Side-chain requirements of a nanobody interface with an EthD domain

The target is an EthD domain-containing protein from an Actinomycetes bacterium: MTVKVHIWLRRKEGISPEDFREYWVNTHAPISRDGYEHLKGYDIHLVTKVPRDAEAPYDGLAVLTWEDRDGFGADMQSEVAKQGTDDLANFTSASGLLFVEEIPVK

The starting binder is a nanobody, numbered sequentially along its chain: QVQLVESGGGLVQPRGSLRLSCAASGFIENILRMSWYRQAPGKEREMVSTITVYPGITNYSDSVKGRFTISRDNAKNTVYLHMNSLKPEDTAVYYCNALALGEGPWGQGTQVTVSS

Computed backbone of the complex, before any changes:
Amino acid sequence: MTVKVHIWLRRKEGISPEDFREYWVNTHAPISRDGYEHLKGYDIHLVTKVPRDAEAPYDGLAVLTWEDRDGFGADMQSEVAKQGTDDLANFTSASGLLFVEEIPVK
Amino acid sequence: QVQLVESGGGLVQPRGSLRLSCAASGFIENILRMSWYRQAPGKEREMVSTITVYPGITNYSDSVKGRFTISRDNAKNTVYLHMNSLKPEDTAVYYCNALALGEGPWGQGTQVTVSS
């Protein structure tokens, strides 16, 4: 059974949206992308516009995919998990994790 | 924020048993892994055991394999360390640690003393 995880991120105060994007893509994401042995997918979804300039609930969403629970569990036991979670403090003010089911309807 | 509170430490005879508890509170949804560490006087803090929140994969240091068991009660957000066949060398302050998104909090520790 596939494991798909959503991690929403809020940008750290004092850094620009452009610096947030650059750090995430060039520094943070490679920790997981290159380090997790069992990770199969990693997509970044940045919030670019909120209608009526409303307050967005987060600034970006990481979508990560493992093929099964054992691979996810093994990666969460690794030092890469510590490196990745510790690094969030360098560019985020808040984050949260959700396990999700992907249901293609088109 | 995640807060951790350990309990269950005490004085125990050699070959005795003890169960430590670590209760997690606050924003616990971000916890990925919980661990027990210990620190004896004059020594560095060392890993004892870890458990992932999902799917519950465990790991142990060589010094405790076969004697200690880590478990988690999801309903209570509590991790336990079941310690059997205790030795004087197990005397230490035992600390709970969580690996969570953006933080890695520690409890204040609970003293375990195995009588000499």

The site spans a helical stretch of the target, from Arg69 to Leu88, and neighbouring strands bearing Ile7, Leu97 and Phe99. All three binder loops, CDR1 to CDR3, reach it. Every structure and binding outcome here is a computational estimate, and none has been measured. Each candidate is built on, and compared with, the best design so far, called the current lead.

The first candidate has arginine in place of Thr52, a CDR2 residue lying against the target's Met76 and Gln77. It is predicted to impair binding severely, and no reliable complex emerges. A long, charged side chain probably cannot fit where threonine sits so close to the helix.

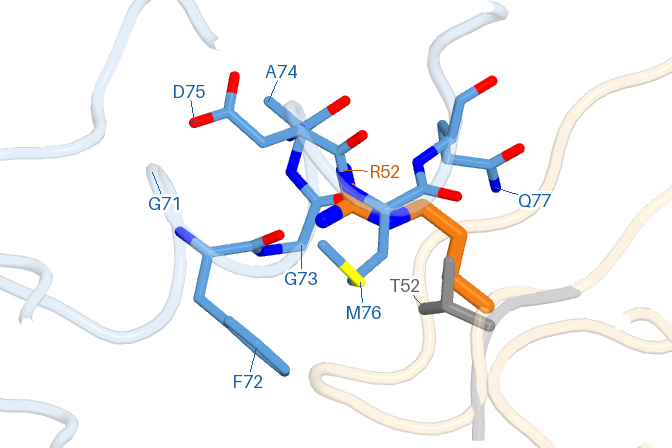
Arginine (orange) in place of Thr52 (gray), overlaid on the earlier pose near target Met76 and Gln77 (blue). Only one of the repeated predictions is pictured each time, with dashes for its possible hydrogen bonds; the discussion ignores those that don't recur across predictions.

In CDR3, Leu101 nestles among the target's Ile7, Leu88, Gly96 and Leu97. Methionine in its place is predicted to be harmful. It retains three of these partners but loses Gly96, while binder Pro55 leaves target Gly73 and binder Arg33 gains packing against Gln77. Branched leucine may fill this hydrophobic patch better than a flexible, linear chain.

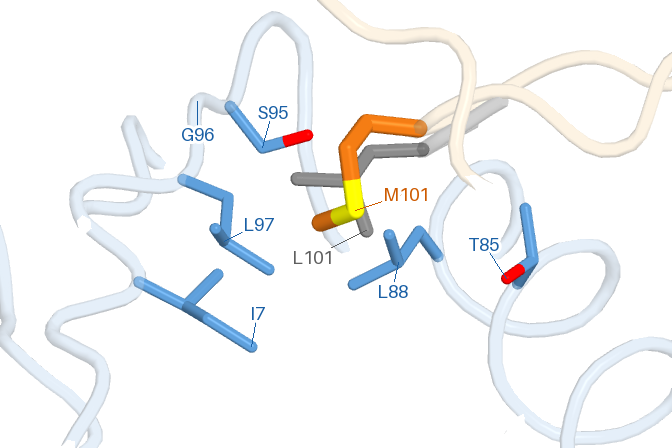
Methionine in place of Leu101, with target Ile7, Leu88, Gly96 and Leu97.

The next candidate puts valine in place of Tyr54, which contacts target Arg69, Phe72 and Phe99, and glutamine in place of Leu99, which rests on target Ala81 and Lys82. The pair is predicted to be very harmful, leaving the binder's placement uncertain. Both substitutions remove nonpolar surface, and either could be responsible.

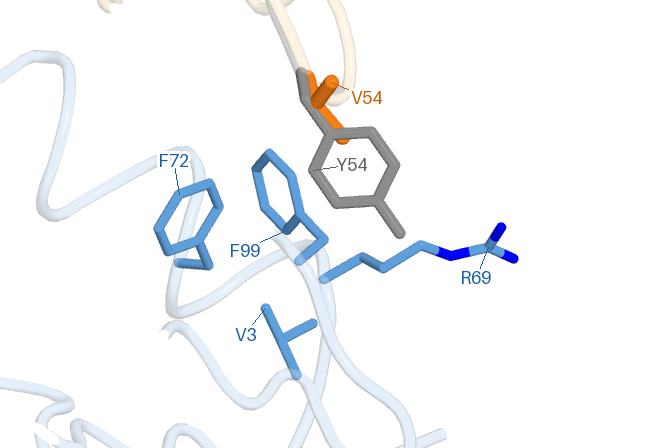
Valine in place of Tyr54, overlaid on the earlier pose near target Arg69, Phe72 and Phe99.

Leucine in place of Tyr54 is then combined with valine in place of Arg33, a CDR1 residue that hydrogen-bonds to the backbone of target Gln77. Predicted binding suffers greatly, and the model settles on no convincing arrangement. Valine cannot donate that bond and leucine lacks tyrosine's flat ring, but the two effects cannot be separated.

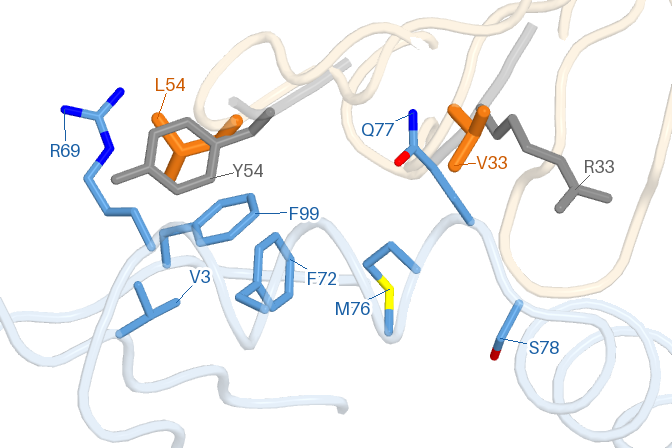
Leucine in place of Tyr54 and valine in place of Arg33, with target Phe72, Gln77 and Phe99.

Another candidate has valine in place of Ile57, which meets target Gly73 and Gln77 from CDR2, and alanine in place of Leu101 at the hydrophobic patch. This is predicted to impair binding sharply, with no dependable structure. Alanine is the more drastic truncation and would presumably leave the patch unfilled.

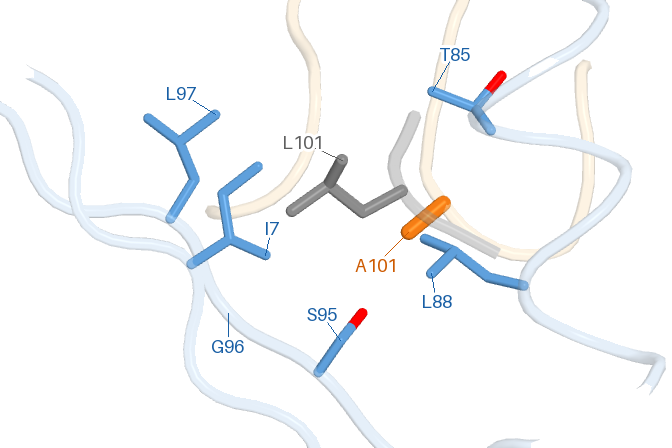
Alanine in place of Leu101, with target Ile7, Leu88 and Leu97.

Leucine in place of Thr52, beside target Met76 and Gln77, is paired with arginine in place of Leu99, beside Ala81 and Lys82. The combination is predicted to be highly harmful and yields no credible complex. Leucine may crowd the helix, and arginine would bring positive charge close to the target's lysine.

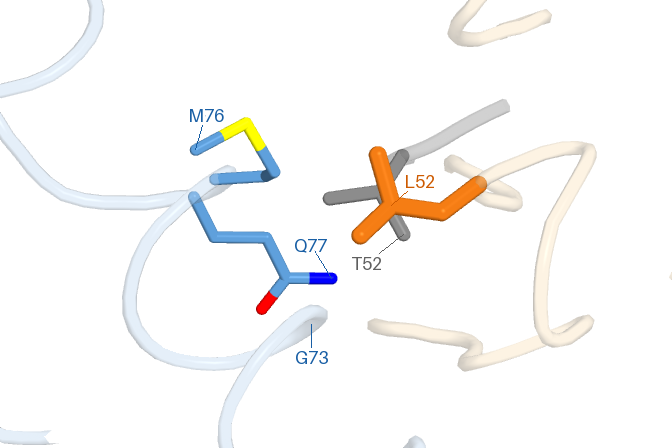
Leucine in place of Thr52, with target Gly73, Met76 and Gln77.

Next come glutamine in place of Arg33, the partner of the target's Gln77 backbone, and aspartate in place of Gly56, a CDR2 residue with no consistent target contact. Together they are predicted to improve binding, and this candidate becomes the current lead. Gln33 lies against target Met76 and hydrogen-bonds to its backbone, while the backbone of Asp56 bonds to target Arg69.

The surrounding contacts shift too. Binder Leu32, Thr52 and Pro55 gain target Leu97, Phe72 and Met1, respectively. Binder Thr50 loses its hydrogen bond to Gln77, Thr52 its packing there, and Tyr54 its contact with Arg69. The shorter glutamine may let the loops settle differently, and aspartate's charge may suit the nearby arginine, but neither can be credited alone.

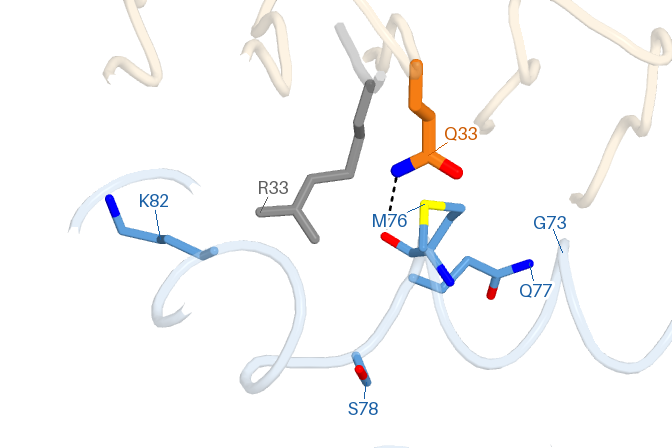
Glutamine in place of Arg33, with target Met76 and Gln77.

On this background, histidine in place of Gln33, the Met76 partner, accompanies glutamine in place of Ala100, which only grazes target Thr85. A large impairment of binding is predicted, and the complex is poorly defined. A rigid ring may miss the backbone bond, or the longer residue at 100 may disturb CDR3.

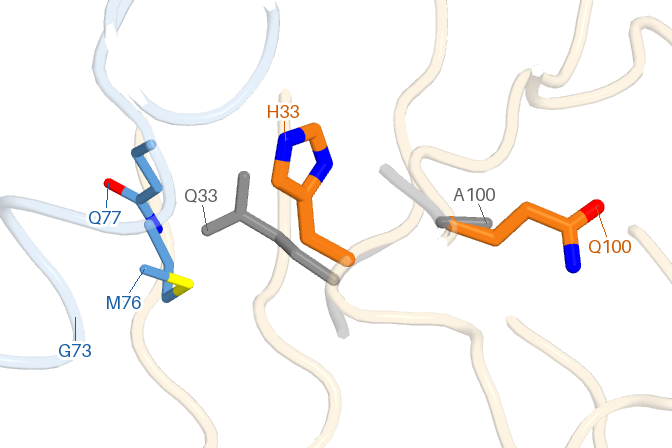
Histidine in place of Gln33 and glutamine in place of Ala100, with target Gly73, Met76 and Gln77.

Glu29 in CDR1 makes only glancing contact with target Leu97. Phenylalanine in its place is predicted to be very harmful, with no trustworthy placement of the binder. So faint a contact does not explain the loss, although a large hydrophobic ring might alter the loop's shape.

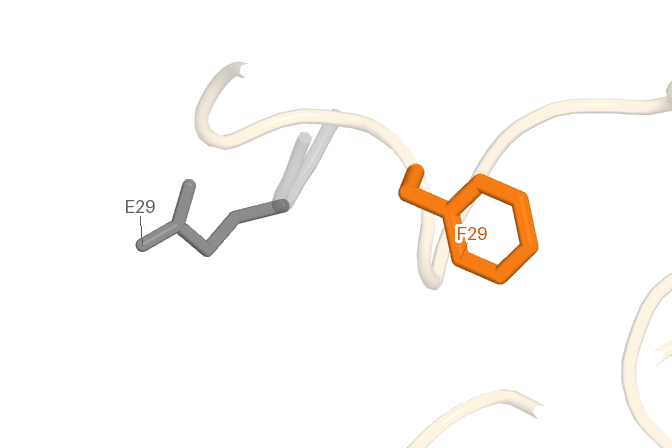
Phenylalanine in place of Glu29, overlaid on the earlier pose, with no target residue close enough to draw.

The following candidate has tyrosine in place of Leu101, amid target Ile7, Leu88, Gly96 and Leu97. It is predicted to impair binding greatly and gives no reliable structure. Together with the methionine and alanine results, this suggests that the patch selects for leucine's size and shape, which a bulky ring with a polar tip cannot match.

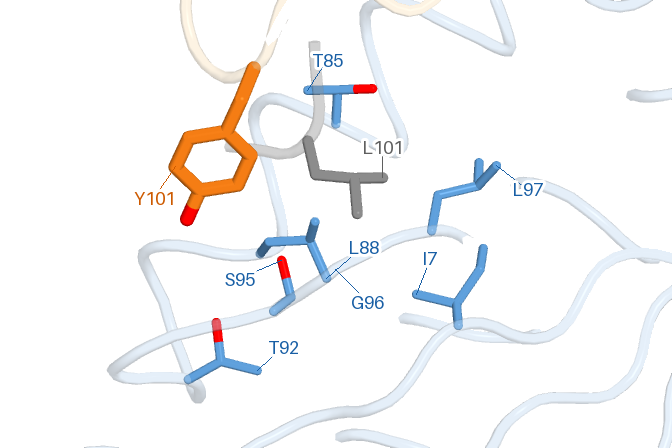
Tyrosine in place of Leu101, with target Ile7, Leu88, Gly96 and Leu97.

Binder Leu32 contacts target Met76 and Leu97, and binder Leu99 now touches Thr85 as well as Ala81 and Lys82. Methionine in place of Leu32, with phenylalanine in place of Leu99, is predicted to do major harm, and the binding mode becomes uncertain. Both replacements are hydrophobic, so shape probably matters at one or both positions.

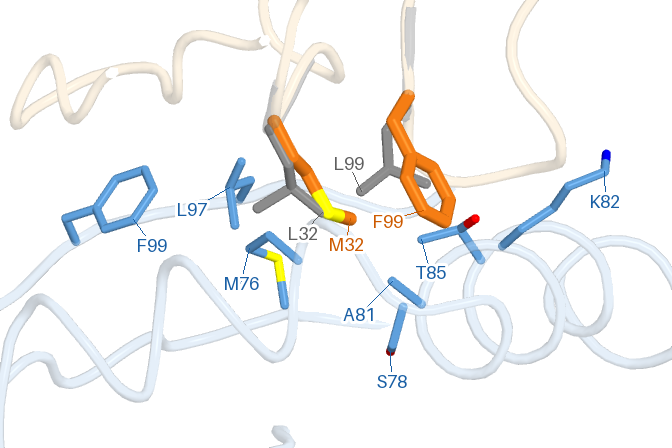
Phenylalanine in place of Leu99 and methionine in place of Leu32, overlaid on the earlier pose near target Met76, Lys82 and Leu97.

Lysine in place of Leu99, on the same helical surface, is joined by valine in place of Ala100, at the edge of target Thr85. Binding is predicted to be much impaired, and no convincing complex forms. Repulsion from target Lys82 is plausible. Every replacement of Leu99 so far has fared badly, though always alongside another substitution.

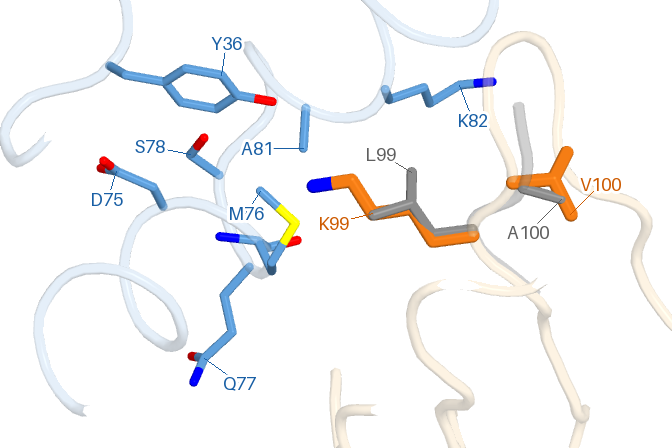
Lysine in place of Leu99 and valine in place of Ala100, overlaid on the earlier pose near target Ala81 and Lys82.

Asn30 in CDR1 hydrogen-bonds to the backbone of target Ser95 and Leu97. With arginine in its place, the predicted harm is large and the binder's position is unresolved. Asparagine's compact amide can both donate and accept hydrogen bonds along a strand, a geometry that arginine is unlikely to reproduce.

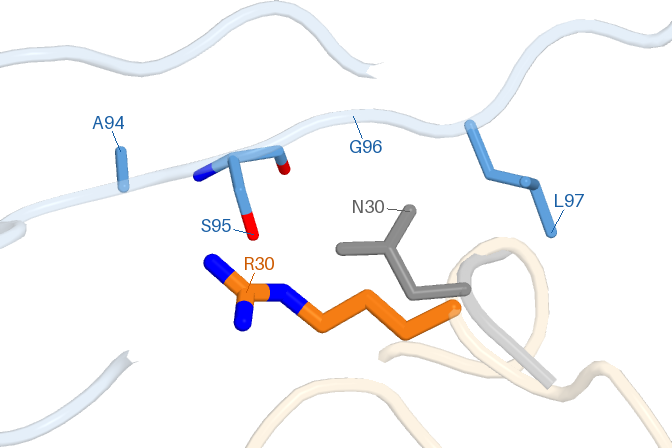
Arginine in place of Asn30, overlaid on the earlier pose near target Ser95, Gly96 and Leu97.

The adjacent Ile31 just brushes target Leu97. Threonine in its place is predicted to impair binding. That marginal contact persists, binder Asn30 gains packing against target Gly96 and Leu97, and binder Pro55 loses Met1. These changes offer no clear explanation, though isoleucine may support the loop from within.

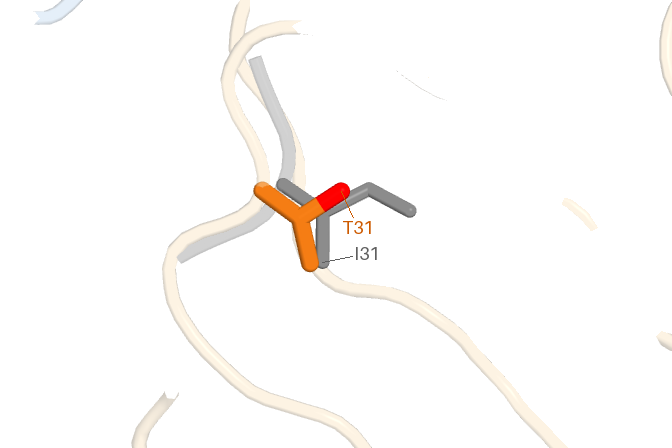
Threonine in place of Ile31, with no target residue close enough to draw.

In CDR2, phenylalanine in place of Tyr54, which rests on target Phe99, is tested with aspartate in place of Asn59, which now packs against and hydrogen-bonds to target Gln77. The pair is predicted to be strongly harmful. Phe54 still meets Phe99, but Asp59 scarcely reaches Gln77, and binder Pro55 loses Met1. The lost bond is the likelier cause, although tyrosine's missing hydroxyl may also matter.

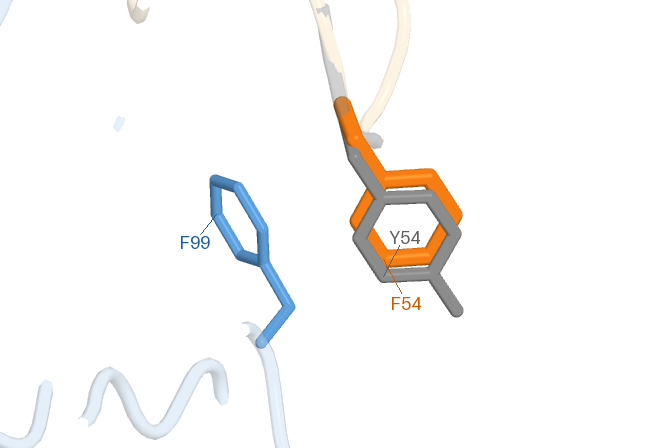
Phenylalanine in place of Tyr54, with target Phe99.

Valine in place of Ile57, which now lies against target Arg69 and Gly73, is examined on its own. It is predicted to be helpful and is carried into the current lead. The contacts are unchanged and do not explain the gain; a smaller branched residue may simply sit more easily against the helix. This also points to Ala101 as the problem in the earlier pairing, though the background differs.

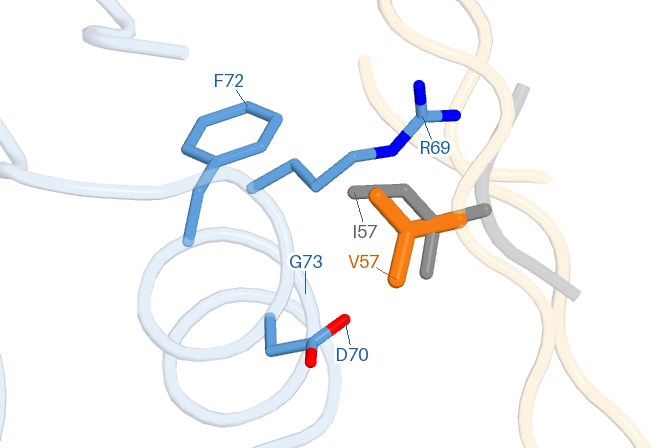
Valine in place of Ile57, with target Arg69 and Gly73.

A further candidate has threonine in place of Asn30, the partner of the Ser95 and Leu97 backbone, and valine in place of Pro55, which contacts target Met1, Val3, Arg69 and Phe72. It is predicted to impair binding substantially. Thr30 loses the hydrogen bonds and hardly touches the strand, while Val55 keeps only Phe72 and picks up Phe99. Losing either the amide or proline's rigid ring could account for this.

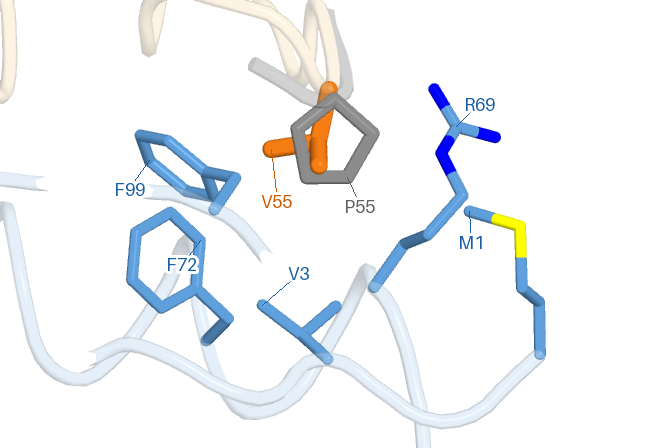
Valine in place of Pro55, with target Met1, Val3, Arg69, Phe72 and Phe99.

Aspartate in place of Glu29, at the fringe of target Leu97, is combined with threonine in place of Val53, a CDR2 residue without a steady partner. The pair is predicted to improve binding, and both enter the current lead. Asp29 remains peripheral and preserves the negative charge, while Thr53 now contacts target Phe99. That added packing may explain the gain, but neither substitution is tested alone.

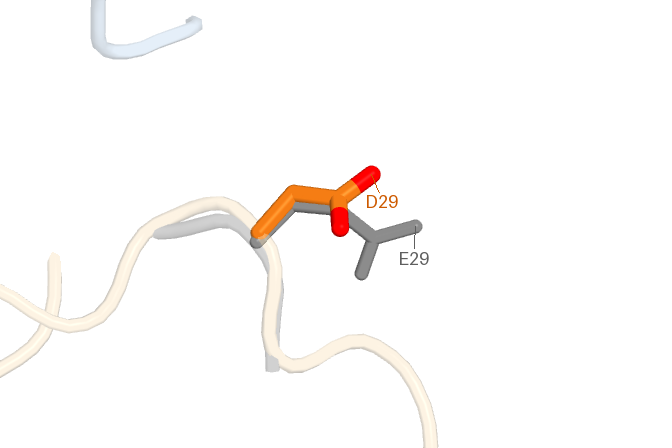
Aspartate in place of Glu29, with no target residue close enough to draw.

Phenylalanine in place of Gln33, which bonds to the target's Met76 backbone, is then paired with isoleucine in place of Val57, beside Arg69 and Gly73. Severe harm to binding is predicted, with no dependable complex. Because earlier leads accommodate Ile57, suspicion falls mainly on the ring at 33, which is bulky and cannot make the hydrogen bond.

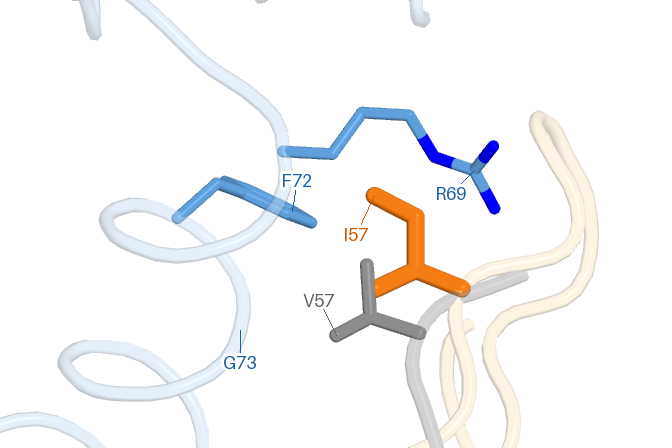
Isoleucine in place of Val57, with target Arg69, Phe72 and Gly73.

The best design overall therefore carries Asp29, Gln33, Thr53, Asp56 and Val57. It is predicted to bind far better than the starting nanobody, and its interface is modelled with confidence.

Its sequence is: QVQLVESGGGLVQPRGSLRLSCAASGFIDNILQMSWYRQAPGKEREMVSTITTYPDVTNYSDSVKGRFTISRDNAKNTVYLHMNSLKPEDTAVYYCNALALGEGPWGQGTQVTVSS

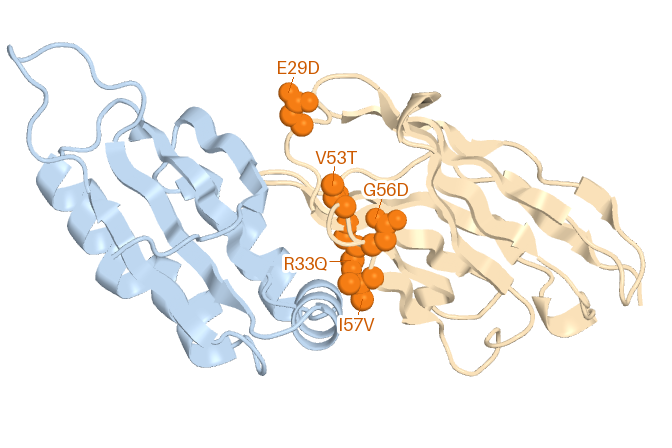
The final complex, with the target in pale blue, the binder in pale orange and the substituted side chains as orange spheres.

For this target, the predictions favor compact polar residues combined with closely fitted hydrophobic ones. Three binder amides supply hydrogen bonds: Asn30 to the target backbone at Ser95 and Leu97, Gln33 to the Met76 backbone, and Asn59 to Gln77. The backbones of binder Asp56 and Gly102 add bonds to target Arg69 and Thr85. Leucine is preferred at binder position 101, against target Ile7, Leu88 and Leu97. On less direct evidence, it also suits position 32, against Met76 and Leu97, and position 99, against Ala81, Lys82 and Thr85.

In CDR2, the predictions favor small residues against the helix, threonine at 52 and valine at 57, with Pro55 against target Val3, Arg69 and Phe72, and Thr53 and Tyr54 on target Phe99. At the margin of CDR1, they favor an acidic residue at 29 and isoleucine at 31. The clearest things to avoid are arginine at 30 or 52, an aromatic ring at 29 or 101, methionine at 101 and threonine at 31. Rings at 33 and positive charge at 99 also look unfavorable, although they are seen only in combination with other substitutions.